User: How does an antibody grip a surface that mixes positive lysines with exposed aromatic rings? The target is a CSD domain-containing protein from unclassified Amoebophrya.

Target: MGKHTGVVAKWLNHKGIGFITPDDSADGGDVLVHFGSIKQGDGDGFKSLEEGSKVEFDLDDDPKNPGEKKVAINVTGPGGADCEPKTRKGKGKGDDEE

Starting Fv: VH: QVQLQHSGGGLEQPGGSLRISCAASGFDDDDYEWSWVRQAPGKGLQWVSTIDSDTGETHYADSVRGRFTVSRDTSKNMVYLQMNSLRVEDTALYYCVKTPDFQSFWGQGTLVTVSS VL: DIQMTQSPATLSVSPGETVTLSCRASQSVSMLLAWYRHKAGQAPMILVSGASVRASGAPARFSGSGYGTEFTLTITSLQSEDFAVYYCLQWDSDPYTFGQGTKVEVK

Expert: Such a surface offers both charge pairing and nonpolar packing. All structures and binding effects here come from computation, not measurement. Numbering runs sequentially along each chain.

User: Light-chain Ser30 grazes target His34. Is my colleague right that S30P weakens binding?

Expert: No, predicted binding strengthens, making this the baseline. Proline packs against His34 and may stiffen the loop, although light-chain Tyr96 loses its hydrogen bond to target Lys15.

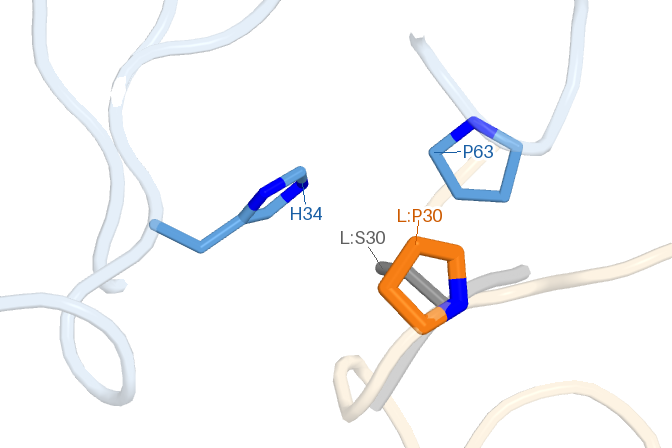
Light-chain S30P near target His34 and Pro63, with the old side chain gray, the new orange and target residues blue. Throughout, dashed lines are the polar contacts of just the one model drawn; the discussion ignores those that don't recur across predictions.

User: Heavy-chain Asp30 rests against target Lys89. Would D30N compromise the hold?

Expert: Unlikely; the predicted hold is similar, so the baseline stays. Asparagine only brushes Lys89 and Gly90, suggesting the charge contributes little.

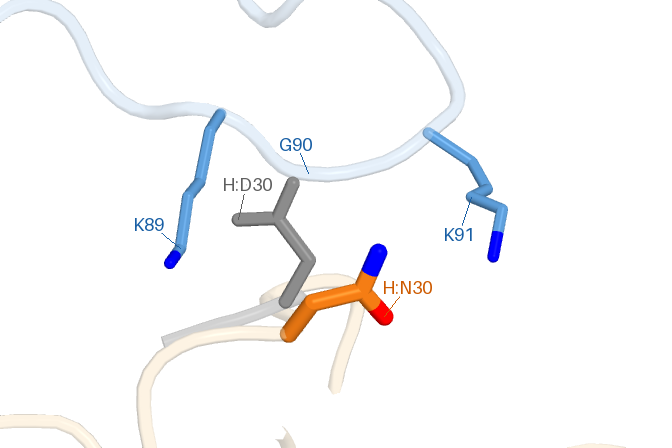
Heavy-chain D30N near target Lys89 and Gly90.

User: Light-chain Gly50 skims target Phe35. Can I order G50Y without losing binding?

Expert: No, predicted binding drops sharply, and no reliable pose emerges. The ring probably lacks room.

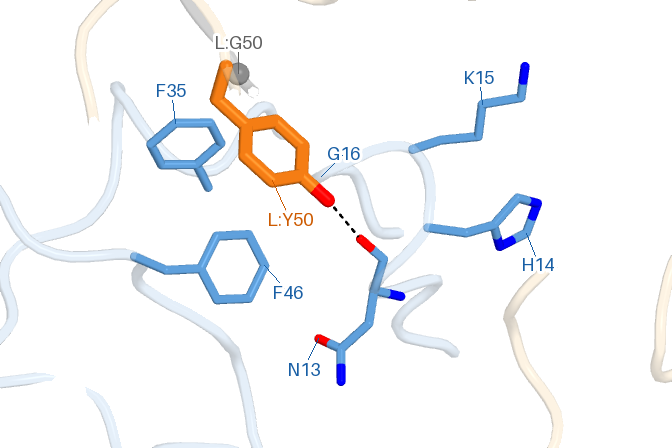
Light-chain G50Y near target Gly16, Phe35 and Phe46.

User: Would heavy-chain D31I/D54P/F102Y with light-chain S93F mature affinity? Asp31 bonds to target Asn13, His14 and Lys86, and Asp54 pairs with Lys10. Phe102 lies against Gly16, Phe35 and Phe46, while Ser93 grazes Lys64.

Expert: No, predicted affinity erodes severely, with no dependable pose. Removing two salt-bridging acids may hurt, but no substitution can be singled out.

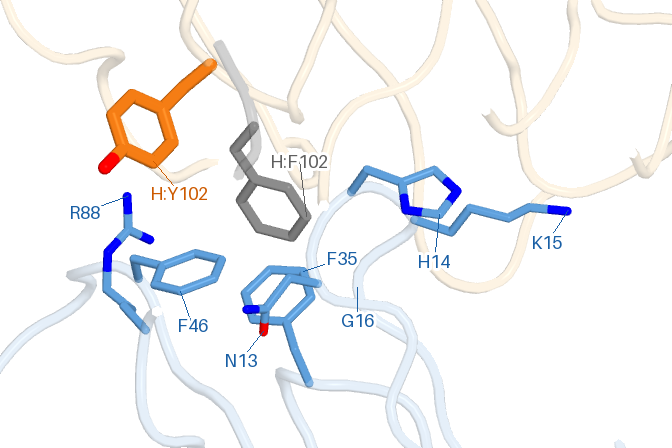
Heavy-chain F102Y, laid onto the baseline pose, near target Gly16, Phe35 and Phe46.

User: My colleague expects heavy-chain F102M alone, at that contact with target Gly16, Phe35 and Phe46, to bind more poorly. Do you?

Expert: No, it is predicted to bind more strongly and becomes the baseline. Methionine keeps those contacts and adds target Lys15, while heavy-chain Gln103 reaches Phe46. A flexible nonpolar chain may fit better than a rigid ring.

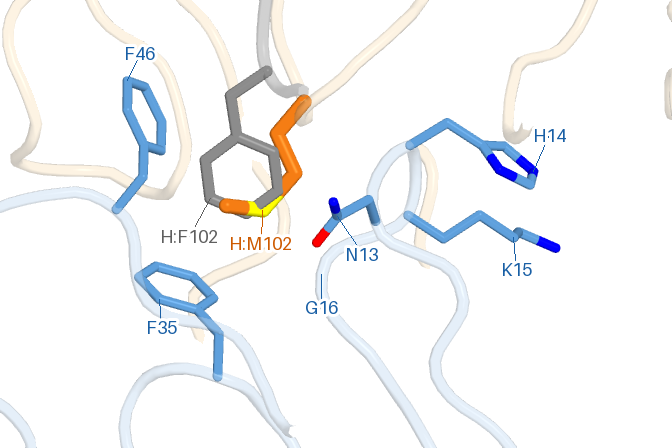
Heavy-chain F102M among target Lys15, Gly16, Phe35 and Phe46.

User: Would heavy-chain D52E with light-chain S28T/S93W/Y96D loosen the grip? Asp52 hydrogen-bonds to target His14, Ser28 meets Pro63, and Ser93 and Tyr96 graze Lys64 and Lys15 respectively.

Expert: Unlikely; the modelled grip tightens, and all four carry forward. The longer Glu52 keeps His14 and forms a salt bridge with Lys15. Trp93 packs on Lys64, Thr28 stays on Pro63, and Asp96 has no lasting contact. Heavy-chain Asp54 loses target Lys10. The added pairing and packing plausibly help, but the credit belongs to the group.

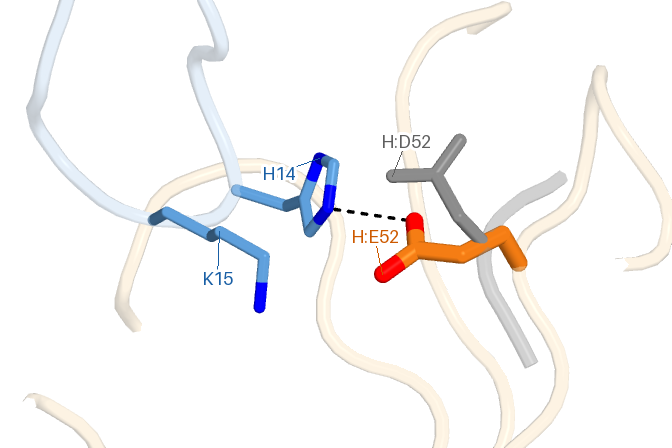
Heavy-chain D52E beside target His14 and Lys15.

User: Is heavy-chain D30L safe to order, given that aspartate's contact with target Lys89?

Expert: Yes, predicted binding holds steady, leaving the baseline unchanged. Leucine also leans on Lys89, apparently to no advantage.

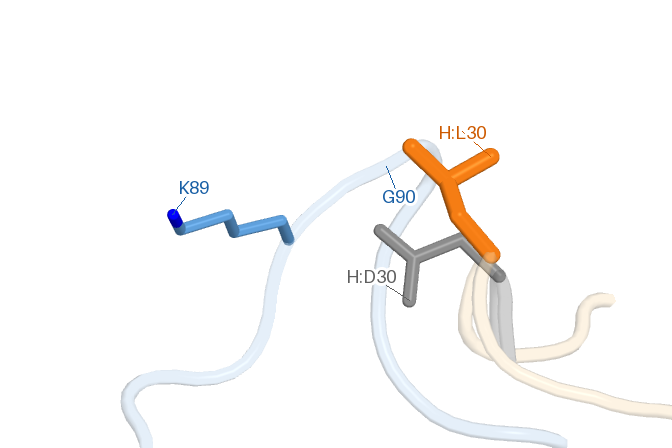
Heavy-chain D30L near target Lys89 and Gly90.

User: Is heavy-chain D31Y/E33V with light-chain R54G/D92E affinity-maturing? Asp31 holds target Asn13, His14 and Lys86, and Glu33 meets His14 and pairs with Lys15. Arg54 brushes Phe46, and Asp92 pairs with Lys64.

Expert: No, predicted affinity stays flat, and the baseline stands. Tyr31 and Val33 contact only His14, Gly54 still brushes Phe46, and heavy-chain Glu52 loses its bonds. Glu92 keeps Lys64 and adds a hydrogen bond to target His34, perhaps offsetting the losses.

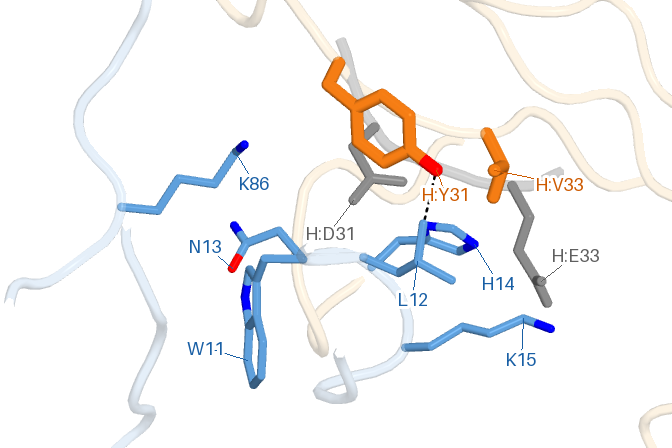
Heavy-chain D31Y/E33V near target Asn13, His14, Lys15 and Lys86.

User: Heavy-chain Glu33 touches target His14 and pairs with Lys15. Is E33Y weaker, as my colleague thinks?

Expert: No, computed binding is comparable, so the baseline keeps glutamate. Tyrosine packs against both residues, possibly compensating for the salt bridge.

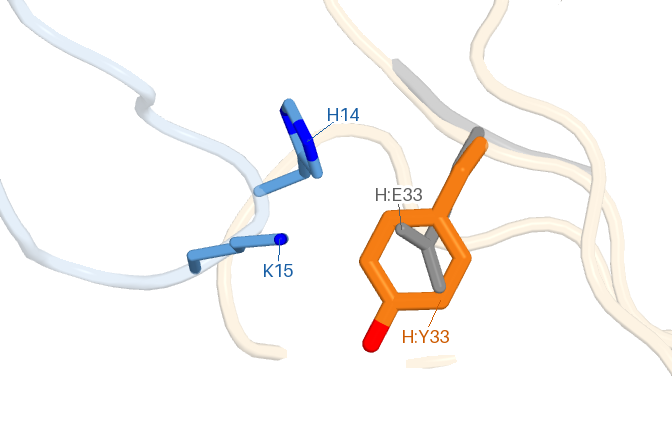
Heavy-chain E33Y beside target His14 and Lys15.

User: Would G50M, at the light-chain glycine skimming target Phe35, compromise the hold?

Expert: Yes, the predicted hold weakens. The new methionine contacts target Gly16 and Phe35, but heavy-chain Met102 loses both, along with Lys15. As with tyrosine, added bulk seems to crowd this space.

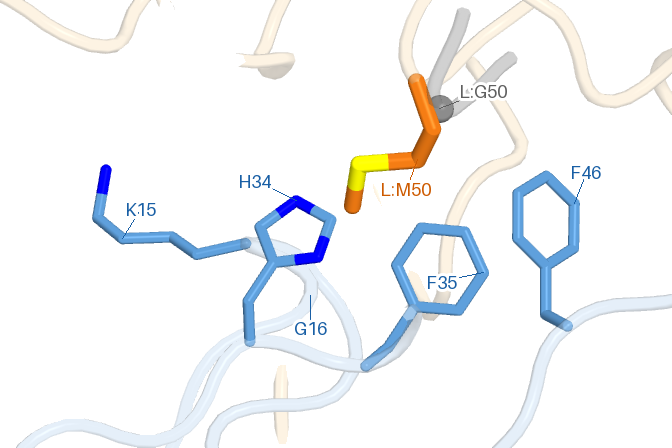
Light-chain G50M near target Lys15, Gly16 and Phe35.

User: Can I safely order heavy-chain D31Y/Y32N/T99H with light-chain W93Y? Asp31 bonds to target Asn13, His14 and Lys86, Tyr32 and Thr99 graze His14, and Trp93 lies against Lys64.

Expert: No, binding is expected to drop. Tyr31 merely packs on Lys86, Asn32 makes no stable contact, His99 still grazes His14, and Tyr93 keeps Lys64. Losing Asp31's bonds may contribute, though D31Y was tolerated in different company.

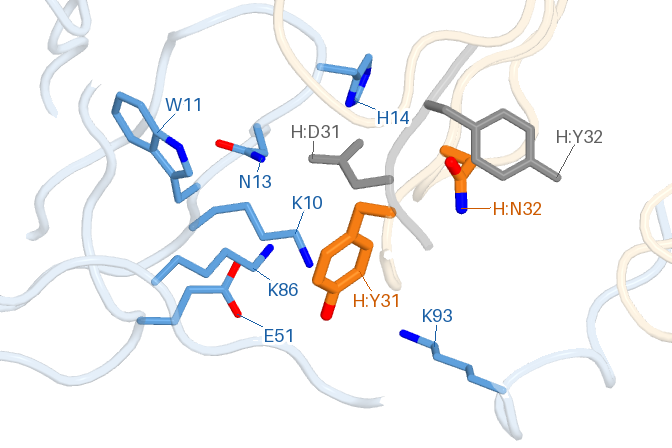
Heavy-chain D31Y/Y32N near target Asn13, His14 and Lys86.

User: Would heavy-chain D31L with light-chain T28L/D92Q/W93D mature affinity? Asp31 has those same partners, Thr28 meets target Pro63, and Asp92 and Trp93 engage Lys64.

Expert: No, modelled affinity erodes. Leu31 only packs on Lys86, and Gln92 scarcely reaches His34 and Lys64. Asp93 pairs with Lys64, and Leu28 adds a backbone hydrogen bond there, but these apparently cannot repay the losses, which include heavy-chain Glu52's salt bridge.

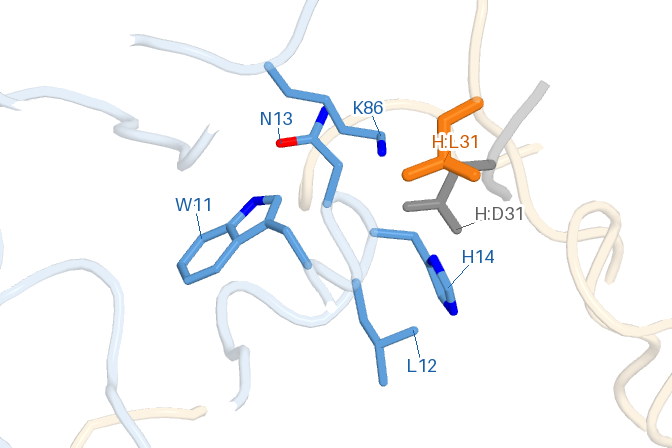
Heavy-chain D31L near target Asn13, His14 and Lys86.

User: Heavy-chain Pro100 hardly touches target Asn13 and His14. Is my colleague right that P100N binds more poorly?

Expert: Yes, far more poorly in the prediction. Asparagine meets target Phe46, the pose shifts, and heavy-chain Asp31 loses its bonds to His14 and Lys86. Proline probably holds the loop in shape.

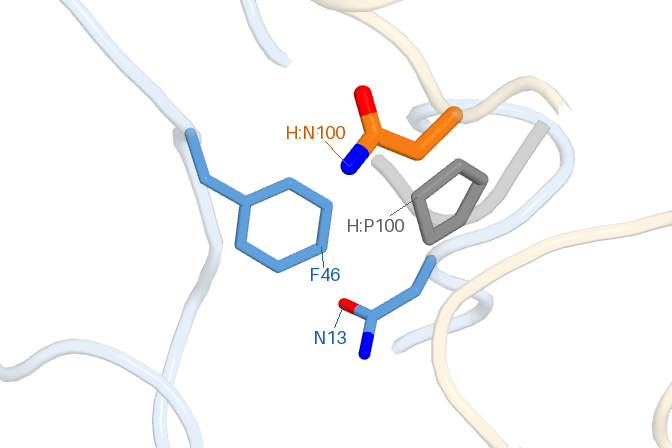
Heavy-chain P100N near target Asn13 and Phe46, with the old binder laid onto the new pose.

User: Light-chain Ser49, in the framework, packs on target Phe46. Would S49V loosen the hold?

Expert: Yes, the predicted loss is large. Valine makes no persistent target contact, heavy-chain Gln103 leaves Phe46, and light-chain Leu32 leaves target Ile17. The branched side chain may disturb neighboring packing.

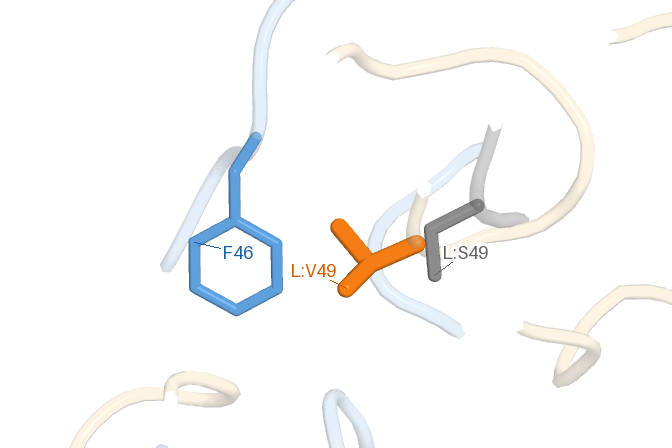
Light-chain S49V near target Phe46.

User: Could I order heavy-chain W34Y/Q103N with light-chain V53I/W93F without worry? Trp34 has no steady target contact, Gln103 touches target Phe46, Val53 covers Phe35, Gly45 and Phe46, and Trp93 meets Lys64.

Expert: No, predicted binding falls. Ile53 and Phe93 keep their partners, Tyr34 still has none, and the shorter Asn103 loses Phe46. That loss is a plausible cause, but it is not isolated.

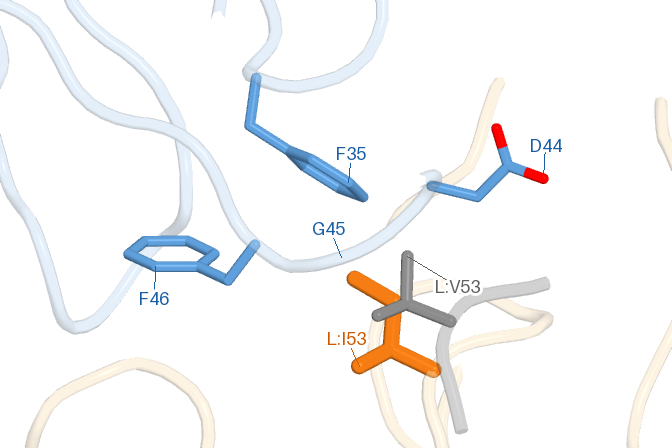
Light-chain V53I beside target Phe35, Gly45 and Phe46.

User: Is D30S, at the heavy-chain aspartate against target Lys89, affinity-maturing?

Expert: No, computed affinity is level, and the baseline stays. Serine gives up the contact, again suggesting it matters little.

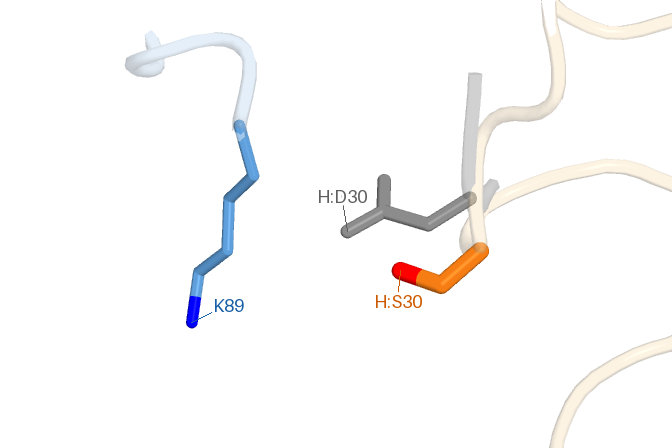
Heavy-chain D30S near target Lys89.

User: Heavy-chain Glu52 bonds to target His14 and Lys15. My colleague thinks E52K is weaker. Is it?

Expert: Yes, the prediction agrees. Lysine loses both bonds and puts a positive charge beside Lys15, which likely repels it.

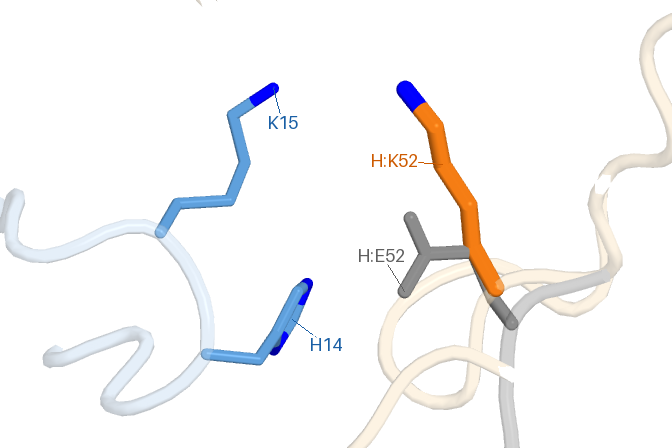
Heavy-chain E52K beside target His14 and Lys15.

User: Would S49F, at the light-chain serine against target Phe46, compromise the grip?

Expert: Yes, the modelled grip weakens, though less than with valine. The ring contacts Phe46, but heavy-chain Gln103 and light-chain Val53 both lose it. Either replacement seems to unsettle the packing around serine.

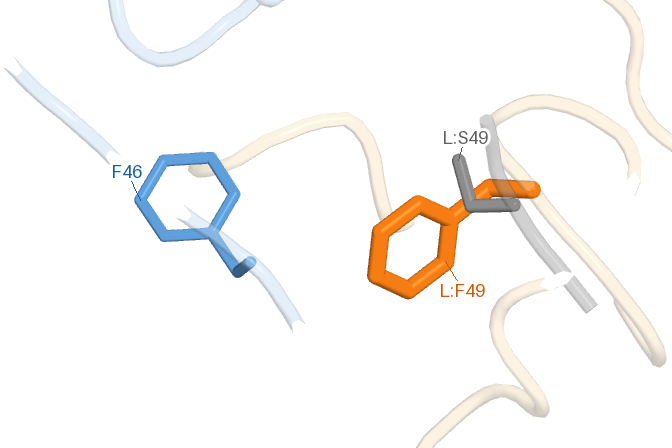
Light-chain S49F beside target Phe46.

User: Which design is best overall, and what does this target want?

Expert: The best combines heavy-chain D52E/F102M with light-chain S28T/S30P/S93W/Y96D. It is predicted to bind far better than the start, with moderate confidence in the interface.

Final Fv: VH: QVQLQHSGGGLEQPGGSLRISCAASGFDDDDYEWSWVRQAPGKGLQWVSTIESDTGETHYADSVRGRFTVSRDTSKNMVYLQMNSLRVEDTALYYCVKTPDMQSFWGQGTLVTVSS VL: DIQMTQSPATLSVSPGETVTLSCRASQTVPMLLAWYRHKAGQAPMILVSGASVRASGAPARFSGSGYGTEFTLTITSLQSEDFAVYYCLQWDWDPDTFGQGTKVEVK

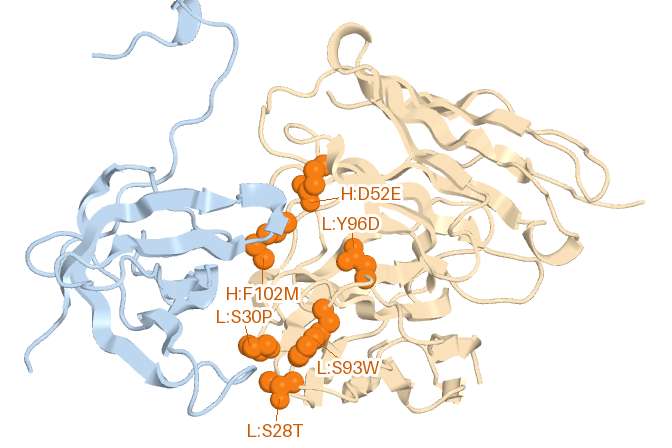
The final complex, with the target pale blue, the binder pale orange and side chains differing from the start as orange spheres.

The predictions favor snug nonpolar packing flanked by acids. Target Phe35 and Phe46 are covered by flexible heavy-chain Met102 and by light-chain Val53, with heavy-chain Gln103 also on Phe46. Light-chain Pro30 and Trp93 pack along the target's Pro63–Lys64 loop, and light-chain Trp91 holds Lys15.

Heavy-chain Asp31 and Glu52 and light-chain Asp92 pair with target Lys86, Lys15 and Lys64 respectively, though some of these bonds can be traded for others. Heavy-chain positions 30 and 33 are tolerant.

The predictions argue against enlarging light-chain Ser49 or Gly50, giving up heavy-chain Pro100, or placing a positive charge at heavy-chain position 52.